Exploring an antibody interface with archaeal signal peptidase I

The starting design is an antibody Fv modelled against an archaeal signal peptidase I, possibly a single domain of it. Every structure and binding effect here is predicted by computer, not measured.

Target sequence: MEVLKGNFNEGNEKHRGWIIGHFIDEKSPFHSKDFEIKWGRYKKGDSKISIGKNLKSETLTIMIHGRLKIIFPEYKKTFILDKEGDYLFFPKNISHSWVAEEDCMIIGIRWPSIPNDQKIV

Starting design: VH: EVQLVESGGGLVQPGGSLRLSCAASGFTFSNYWMSWVRQAPGKGLEWVANILPSGRFTYYLDSLKGRFTISRDNAKNSLYLQMNSLRAEDTAVYYCARASRPILGELDPWGQGTLVTVSS VL: DIQMTQSPSSLSASVGDRVTITCRASQGIYDYLAWYQQKPGKAPKLLLYAASSLASGVPSRFSGSGSGTDFTLTISSLQPEDFATYYCQQYDDFDSTFGQGTKVEIK

Computed backbone of the complex, before any changes:
């Protein structure tokens, strides 16, 4: 199959919004060890309850619409993404969490895509 | 149903130490940021310290750093405040409070407080 | 350290009056502001969060407005049970701070 068309609002619950990465069937064109992508649709009040970090991967979060608060306890820093195109990059091994302050749509990207790369702090 | 109950207050001499405890029930304690807030007699509210859900990071009012230590034991659903080198100006009611959501923020609920009196 | 300044320090009003209390932050805090009510001998009670969102069980006569540095708590028709001290709190920073309080007395 050379060209695929679909809609990521359908059928991505299995990986909690992650649509590309190492966890996808190896025969799928969406399997990758180089990066992983999240189609992040959140409702107001949704949050990452645990503080966590990515041991080796880097993260880019891109705001499409809504309001997302991202916190970095180690830095004592908080960032708000609330305009289309707002982004936040953070390196490996940085403790973070987030909360959706409004209904949100974001695209999350992490690289590389590695099994068991997340640690709860 | 959600309850926070402080204990450990009392009379102590200047230079002394006290350890306050807060017993939590009715919610998943390990999911929430916790705070201590104090109020001197006849005065306003003063934030003392915050601690994140795992206990890994703590934050203090600058003037209290080095004397006060916030900690938690998630297995016992308990929050603590170790107060050392106490001074008369530390006399206050000390409140335990929970972030209302599983993220740092506004405080709901509050305990009823425990009185600490520092006097010779 | 983010300083929170309330105004006035105290006020007297009659039942039915519209009461306005202000809170000013020393730097922008978006809408990360809460209001609390405290009656003598009692713990504070959350009234509003996110500057304008009403906490559960709080009467609709309480309202809040503002963003950035300037915030207002309004009681549209003061009731006898509203005699209390009111505090604002910023929670934009990991180090939270409270305003000094506004005492509301019923004439």
């Amino acid at each position: 199959m050379e060209v695929l068309k679909g809609n990521f609002n359908e059928g991505n619950e299995k990986h909690r919004g992650w649509i590309i990465g190492h966890f996808i069937d190896e025969k799928s064109p969406f399997h990758s060890k180089d990066f992983e992508i999240k189609w992040g649709r959140y409702k107001k009040g949704d949050s990452k309850i645990s503080i966590g970090k990515n041991l080796k991967s880097e993260t880019l979060t891109i705001m499409i619409h809504g309001r997302l608060k991202i916190i970095f306890p180690e830095y004592k820093k908080t960032f708000i993404l609330d305009k289309e195109g707002d982004y936040l990059f953070f390196p490996k091994n940085i403790s973070h969490s987030w909360v959706a302050e409004e209904d949100c749509m974001i695209i999350g990207i992490r690289w590389p895509s590695i099994p068991n790369d997340q640690k709860i702090v | 149903e959600v309850q926070l109950v402080e204990s450990g207050g009392g009379l102590v001499q200047p230079g002394g130490s006290l350890r306050l405890s807060c017993a939590a029930s009715g919610f998943t304690f390990s999911n929430y940021w916790m705070s201590w807030v104090r109020q001197a007699p006849g005065k306003g509210l003063e934030w003392v310290a915050n601690i994140l859900p795992s206990g890994r990071f703590t934050y203090y009012l600058d003037s209290l750093k080095g004397r006060f230590t916030i900690s938690r034991d998630n297995a016992k659903n308990s929050l603590y405040l170790q107060m050392n080198s106490l001074r008369a100006e530390d006399t206050a009611v000390y409140y335990c409070a929970r972030a209302s959501r599983p993220i740092l923020g506004e405080l709901d609920p509050w305990g009823q407080g425990t009185l600490v009196t520092v006097s010779s | 350290d983010i300083q929170m300044t309330q105004s006035p320090s105290s006020l007297s009003a009659s039942v039915g009056d519209r009461v306005t209390i202000t809170c000013r932050a020393s730097q922008g805090i978006y809408d990360y502001l809460a209001w609390y009510q405290q009656k003598p001998g009692k713990a504070p009670k959350l009234l509003l969060y996110a500057a304008s969102s009403l906490a559960s069980g709080v009467p609709s006569r309480f309202s809040g407005s503002g963003s950035g540095t300037d915030f207002t708590l309004t009681i549209s028709s003061l009731q006898p049970e509203d005699f209390a001290t009111y505090y604002c709190q910023q929670y934009d920073d990991f180090d939270s701070t409270f305003g000094q309080g506004t005492k509301v007395e019923i004439k």

H: and L: mark the binder's heavy and light chains, each numbered sequentially, and unprefixed residues belong to the target. In CDR-H2, H:L52 rests on I51, H:F57 covers the helical P73 and E74, and H:Y59 hydrogen-bonds to the P73 backbone. H:S54 and H:R56 meet V121. H:N31 and H:P102 lie against I49, H:I103 touches V99, and H:R101 pairs with E101.

In the light chain, L:Y30 and L:Y32 sit over the strand residue I80, and L:F94 lies along P73, K76 and K77. L:D31 and L:D95 form salt bridges with R67 and K76 respectively. Each mutant is built from, and compared with, the best design so far, called the parent sequence.

Could F to E at position H:57 give the binder a tighter hold? No, the predicted hold is far looser. The phenyl ring covers P73 and E74 in the parent, while the mutant cannot be placed confidently. Glutamate probably loses that packing and brings a negative charge near E74.

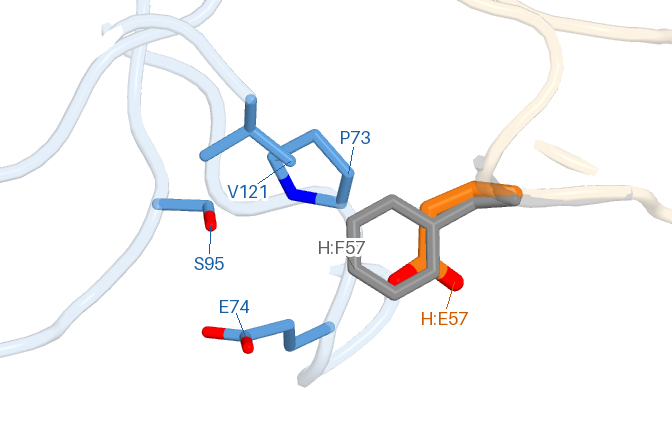
F to E at H:57, overlaid on the parent's pose near P73, E74, S95 and V121, with the old side chain gray, the new one orange and target residues blue. Dashes in these pictures mark polar contacts in a single prediction; the discussion ignores those that don't recur across predictions.

Does the mutant with P to G at position H:102 bind more tightly than the parent sequence? No, predicted binding is weaker. This CDR-H3 proline packs against I49, which glycine only grazes. H:N31 also loses I49, H:L52 loses I51, and L:Y30 trades I80 for R67 and E101. Proline's rigid ring may both supply nonpolar surface and steady the loop.

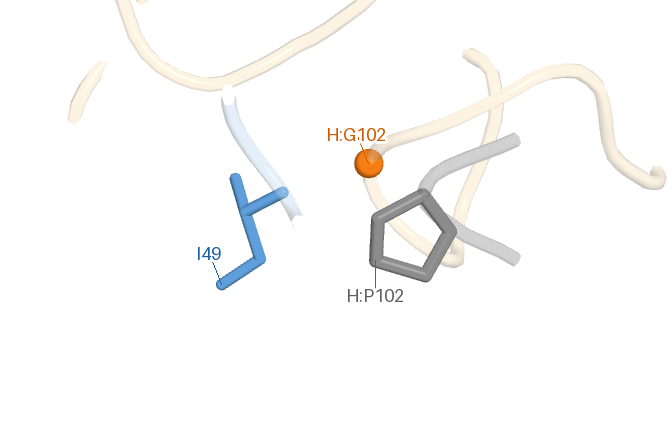
P to G at H:102, beside I49.

Is the version with F to R at position H:57 a better binder? No, it is predicted to be a much poorer one, and no reliable pose emerges. Arginine could in principle pair with E74, but both charges fare badly here, suggesting that the ring's fit against P73 matters more.

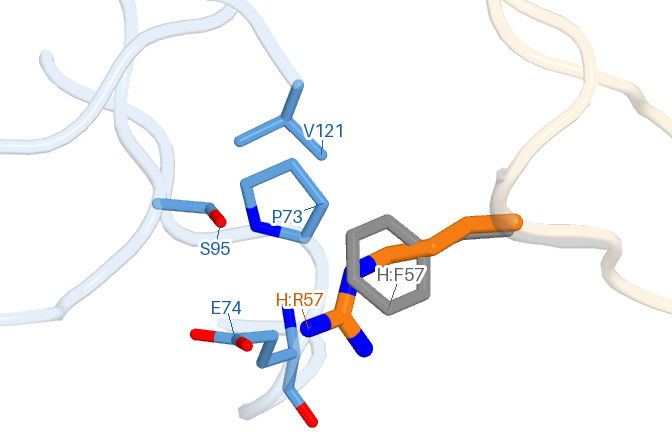
F to R at H:57, overlaid on the parent's pose near P73, E74, S95 and V121.

Does Y to H at position L:91 hurt or help binding? Neither, by prediction. Both rings merely brush K69 from CDR-L3, so there seems little to gain or lose, and the parent stays.

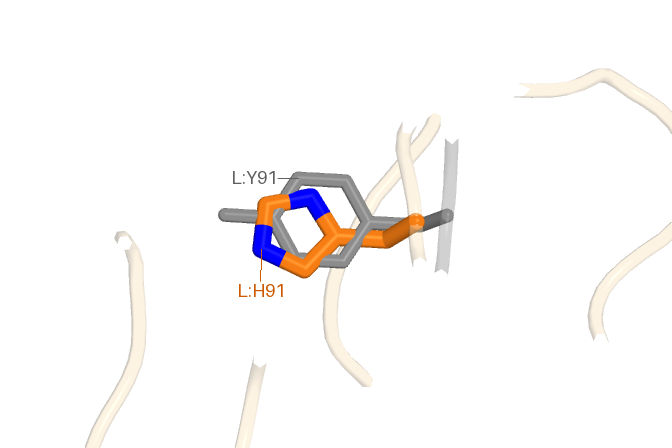
Y to H at L:91, with no target residue near enough to draw.

Could Y to E at position L:32 tighten the hold? No, the modelled hold is looser. This CDR-L1 tyrosine hydrogen-bonds to R67 and packs against K69, I80 and E101. The mutant's placement is uncertain, but glutamate offers no ring and may be repelled by E101.

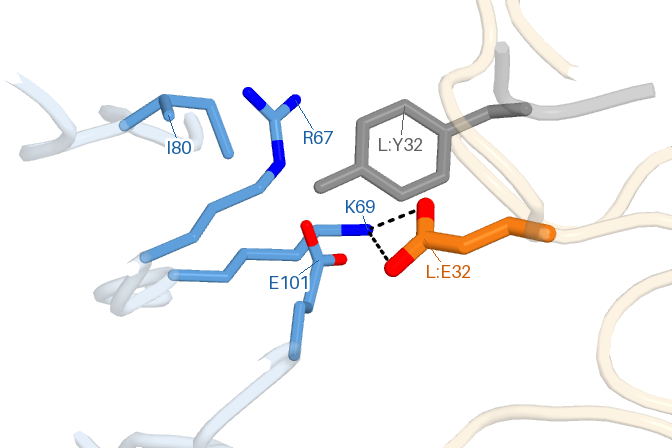
Y to E at L:32, among R67, K69, I80 and E101.

Does combining Y to K at position H:59 with Y to N at position L:30 make binding tighter? No, computed binding is far weaker, with no dependable pose. The edits remove the tyrosine that meets P73 and K76 and the one covering I80. Lysine may also repel K76, but neither edit can be blamed alone.

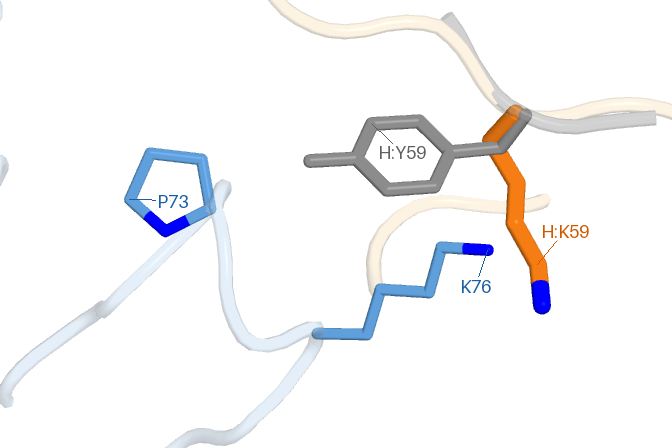
Y to K at H:59, beside P73 and K76.

Do L to Y at position H:52 and I to M at position H:103 together make a better binder? No, the prediction is for a far poorer one. The original aliphatic side chains touch I51 and V99 respectively, whereas the mutant finds no convincing position. A bulky ring or a longer chain might crowd these spots, though their effects cannot be separated.

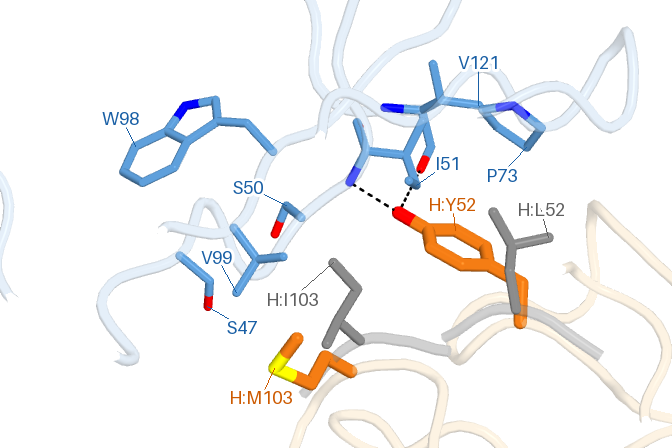
L to Y at H:52 and I to M at H:103, with nearby residues including I51, P73 and V99.

Does Y to R at position L:32 help or hurt? It hurts predicted binding badly and leaves the pose unresolved. Although E101 offers a partner, a long, positive side chain would also approach R67 and K69, plausibly a poor exchange for tyrosine's hydrogen bond and packing.

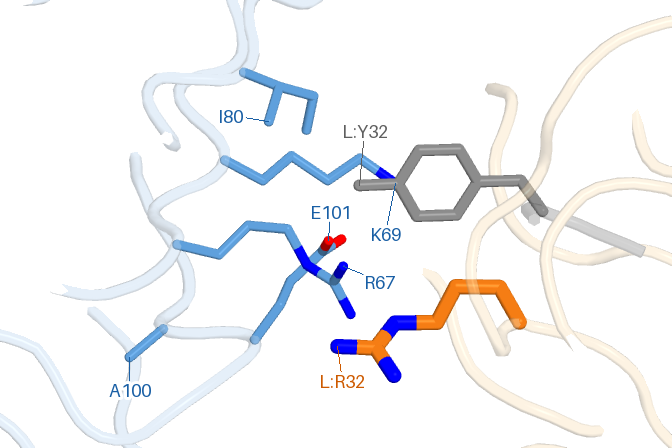
Y to R at L:32, among R67, K69, I80, A100 and E101.

Could L to A at position H:52, with F to L at position H:57, strengthen the hold? No, the expected hold is much looser, and no trustworthy pose is found. Both edits shrink CDR-H2 side chains, perhaps leaving too little surface against I51, P73 and E74. Either or both could be responsible.

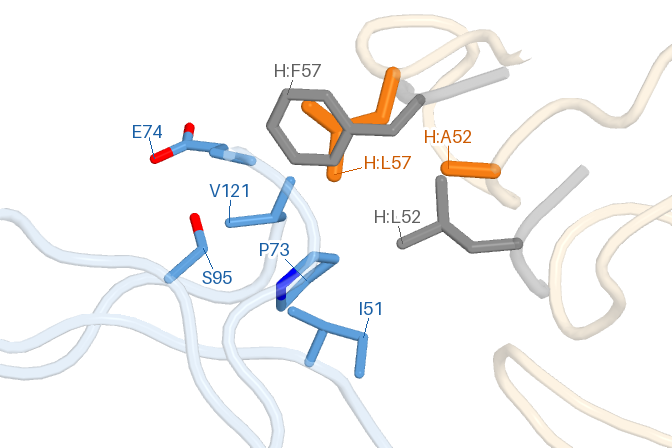
L to A at H:52 and F to L at H:57, near I51, P73, E74, S95 and V121.

Does the mutant with Y to D at position L:32 bind more tightly? No, modelled binding is weaker and the pose is doubtful. As with glutamate, possible attraction to R67 and K69 apparently fails to repay losing the ring and adding an acid near E101.

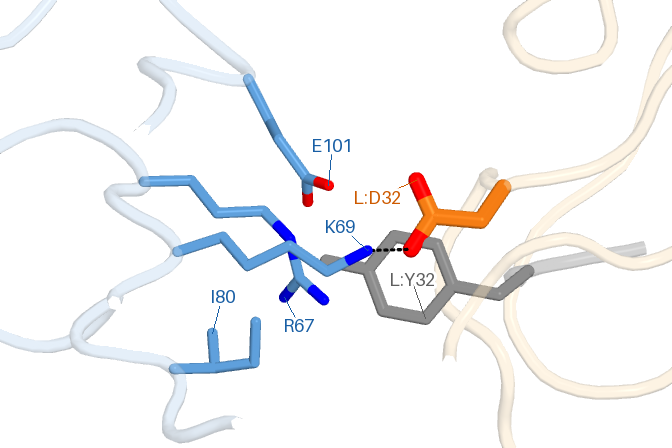
Y to D at L:32, among R67, K69, I80 and E101.

Is the version with Y to W at position L:32 the better binder? No, it is computed to be far poorer and cannot be positioned with confidence. Aromatic character alone seems insufficient. The larger indole may not fit where tyrosine lies among R67, K69, I80 and E101.

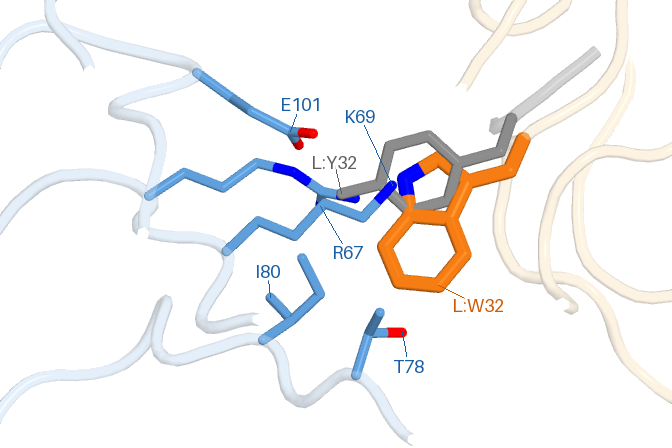
Y to W at L:32, near R67, K69, T78, I80 and E101.

Does Y to F at position L:30 hurt or help? It hurts, according to the prediction, and the pose becomes uncertain. Only a hydroxyl is removed, and phenylalanine should still be able to pack on I80, so the contacts do not explain this loss.

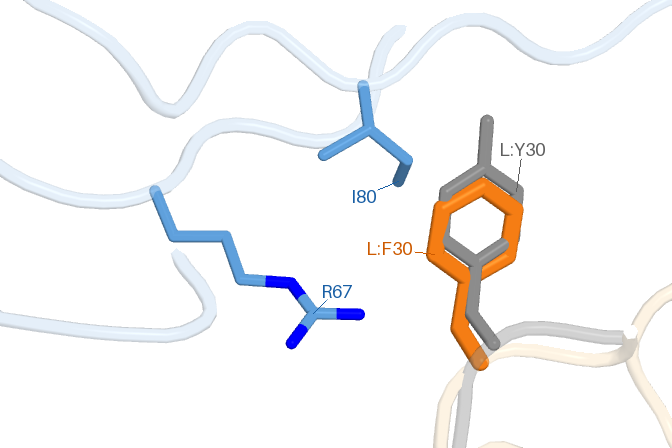
Y to F at L:30, beside R67 and I80.

Could I to T at position H:103 give a tighter hold? Yes, the predicted hold is tighter. Threonine keeps isoleucine's contact with V99, while H:Y59 gains packing on P73 and L:F94 reaches I71 and T78. A smaller branched side chain may let neighbouring loops settle closer. This mutant becomes the parent sequence.

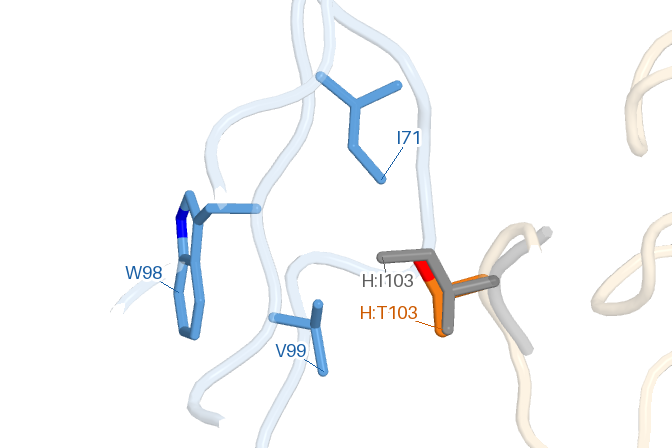
I to T at H:103, near I71, W98 and V99.

Does the mutant with Y to H at position L:32 bind more tightly than this new parent? Yes, it is predicted to. Histidine gives up tyrosine's contacts with R67, K69 and I80, but stays against E101 and hydrogen-bonds to it. L:Y30 now packs on R67. The gain comes despite H:R101 losing its salt bridge and L:D31 lying near the like-charged E101. A compact, polar ring may suit this mixed-charge patch better than acids or bulkier groups. The edit is carried forward.

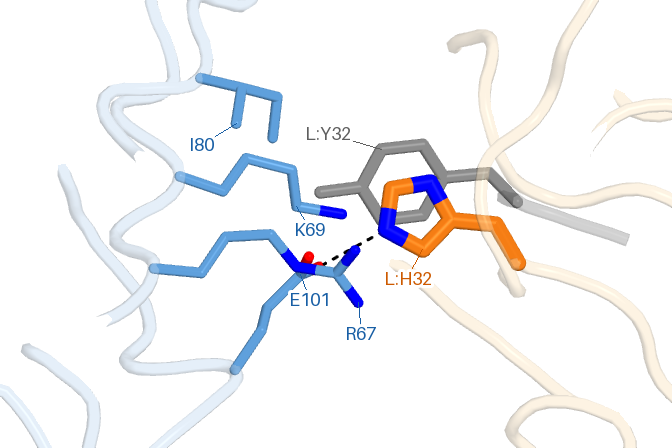
Y to H at L:32, among R67, K69, I80 and E101.

Do L to V at position H:52 and S to F at position L:96 make a better binder? Yes, a far better one by prediction. Valine preserves leucine's packing on I51, and H:F57 gains contact with S95. Neither serine nor phenylalanine at L:96, in CDR-L3, touches the target steadily. These small shifts hardly explain so large a gain, and neither edit can take sole credit. Both join the parent sequence.

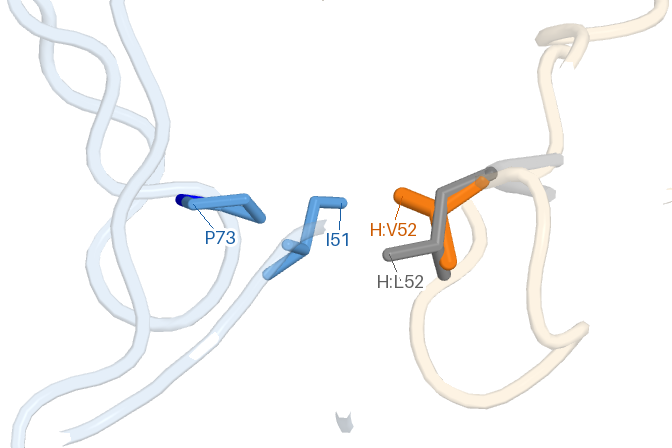
L to V at H:52, beside I51 and P73.

Does F to Y at position H:57 hurt or help? Neither, as predicted binding is about the same. Tyrosine keeps the packing on P73, E74, S95 and V121 and adds a hydrogen bond to S95. The shared ring seems to be what counts, and phenylalanine stays.

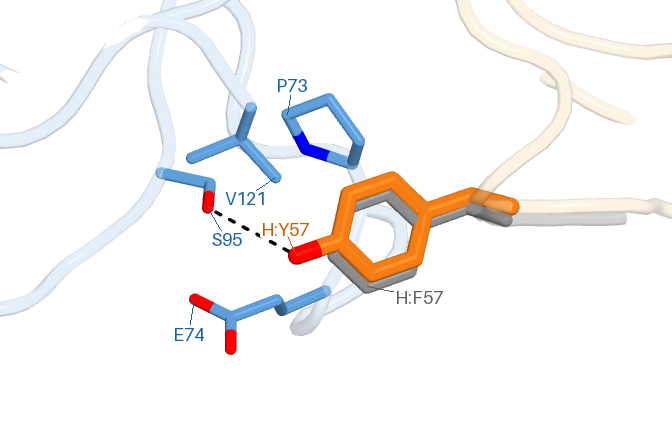
F to Y at H:57, among P73, E74, S95 and V121.

Could Y to D at position L:30, with H to Q at position L:32, tighten the hold? No, the computed hold is far looser. Aspartate still touches I80 and turns packing on R67 into a salt bridge, but sits near the acidic D82. Glutamine leaves E101 to hydrogen-bond with K69 and touch I80. Elsewhere, L:S53 bonds to K44, L:D31 is no longer close to E101, and H:F57 loses S95. The new polar contacts apparently cannot replace the lost rings, though each edit's share is unknown.

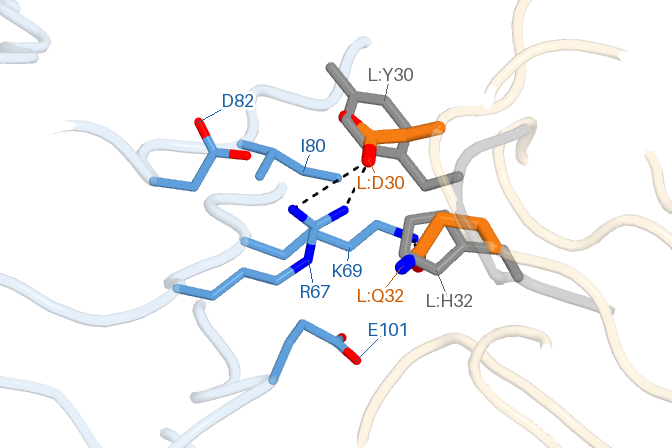
Y to D at L:30 and H to Q at L:32, near R67, K69, I80, D82 and E101.

The best design overall carries L to V at H:52, I to T at H:103, Y to H at L:32 and S to F at L:96. It is predicted to bind far better than the start, with a confidently modelled interface.

Final design: VH: EVQLVESGGGLVQPGGSLRLSCAASGFTFSNYWMSWVRQAPGKGLEWVANIVPSGRFTYYLDSLKGRFTISRDNAKNSLYLQMNSLRAEDTAVYYCARASRPTLGELDPWGQGTLVTVSS VL: DIQMTQSPSSLSASVGDRVTITCRASQGIYDHLAWYQQKPGKAPKLLLYAASSLASGVPSRFSGSGSGTDFTLTISSLQPEDFATYYCQQYDDFDFTFGQGTKVEIK

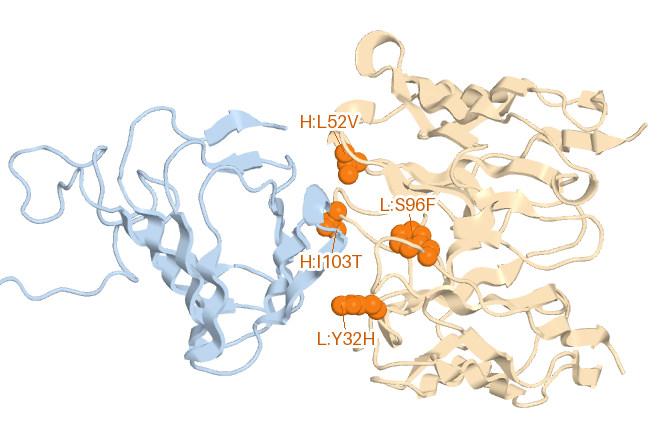
The final complex, with the target pale blue, the binder pale orange and side chains differing from the start as orange spheres.

For this target, the predictions favor an aromatic ring, F or Y, at H:57 over P73 and E74, proline at H:102 against I49, and small, branched threonine at H:103 against V99. Across the charged strand surface, they favor tyrosine at L:30 over R67 and I80, and histidine at L:32 facing E101. Valine at H:52, against I51, is favored together with phenylalanine at L:96. H:Y59 and L:F94 around P73, and the salt bridges from L:D31 and L:D95, persist in the final model, though none is tested alone.

The predictions argue against either charge at H:57, glycine at H:102, phenylalanine at L:30, and acids, arginine or tryptophan at L:32. Although the target displays many charges, well-fitted rings and compact side chains are favored over swapping in a charge to match them.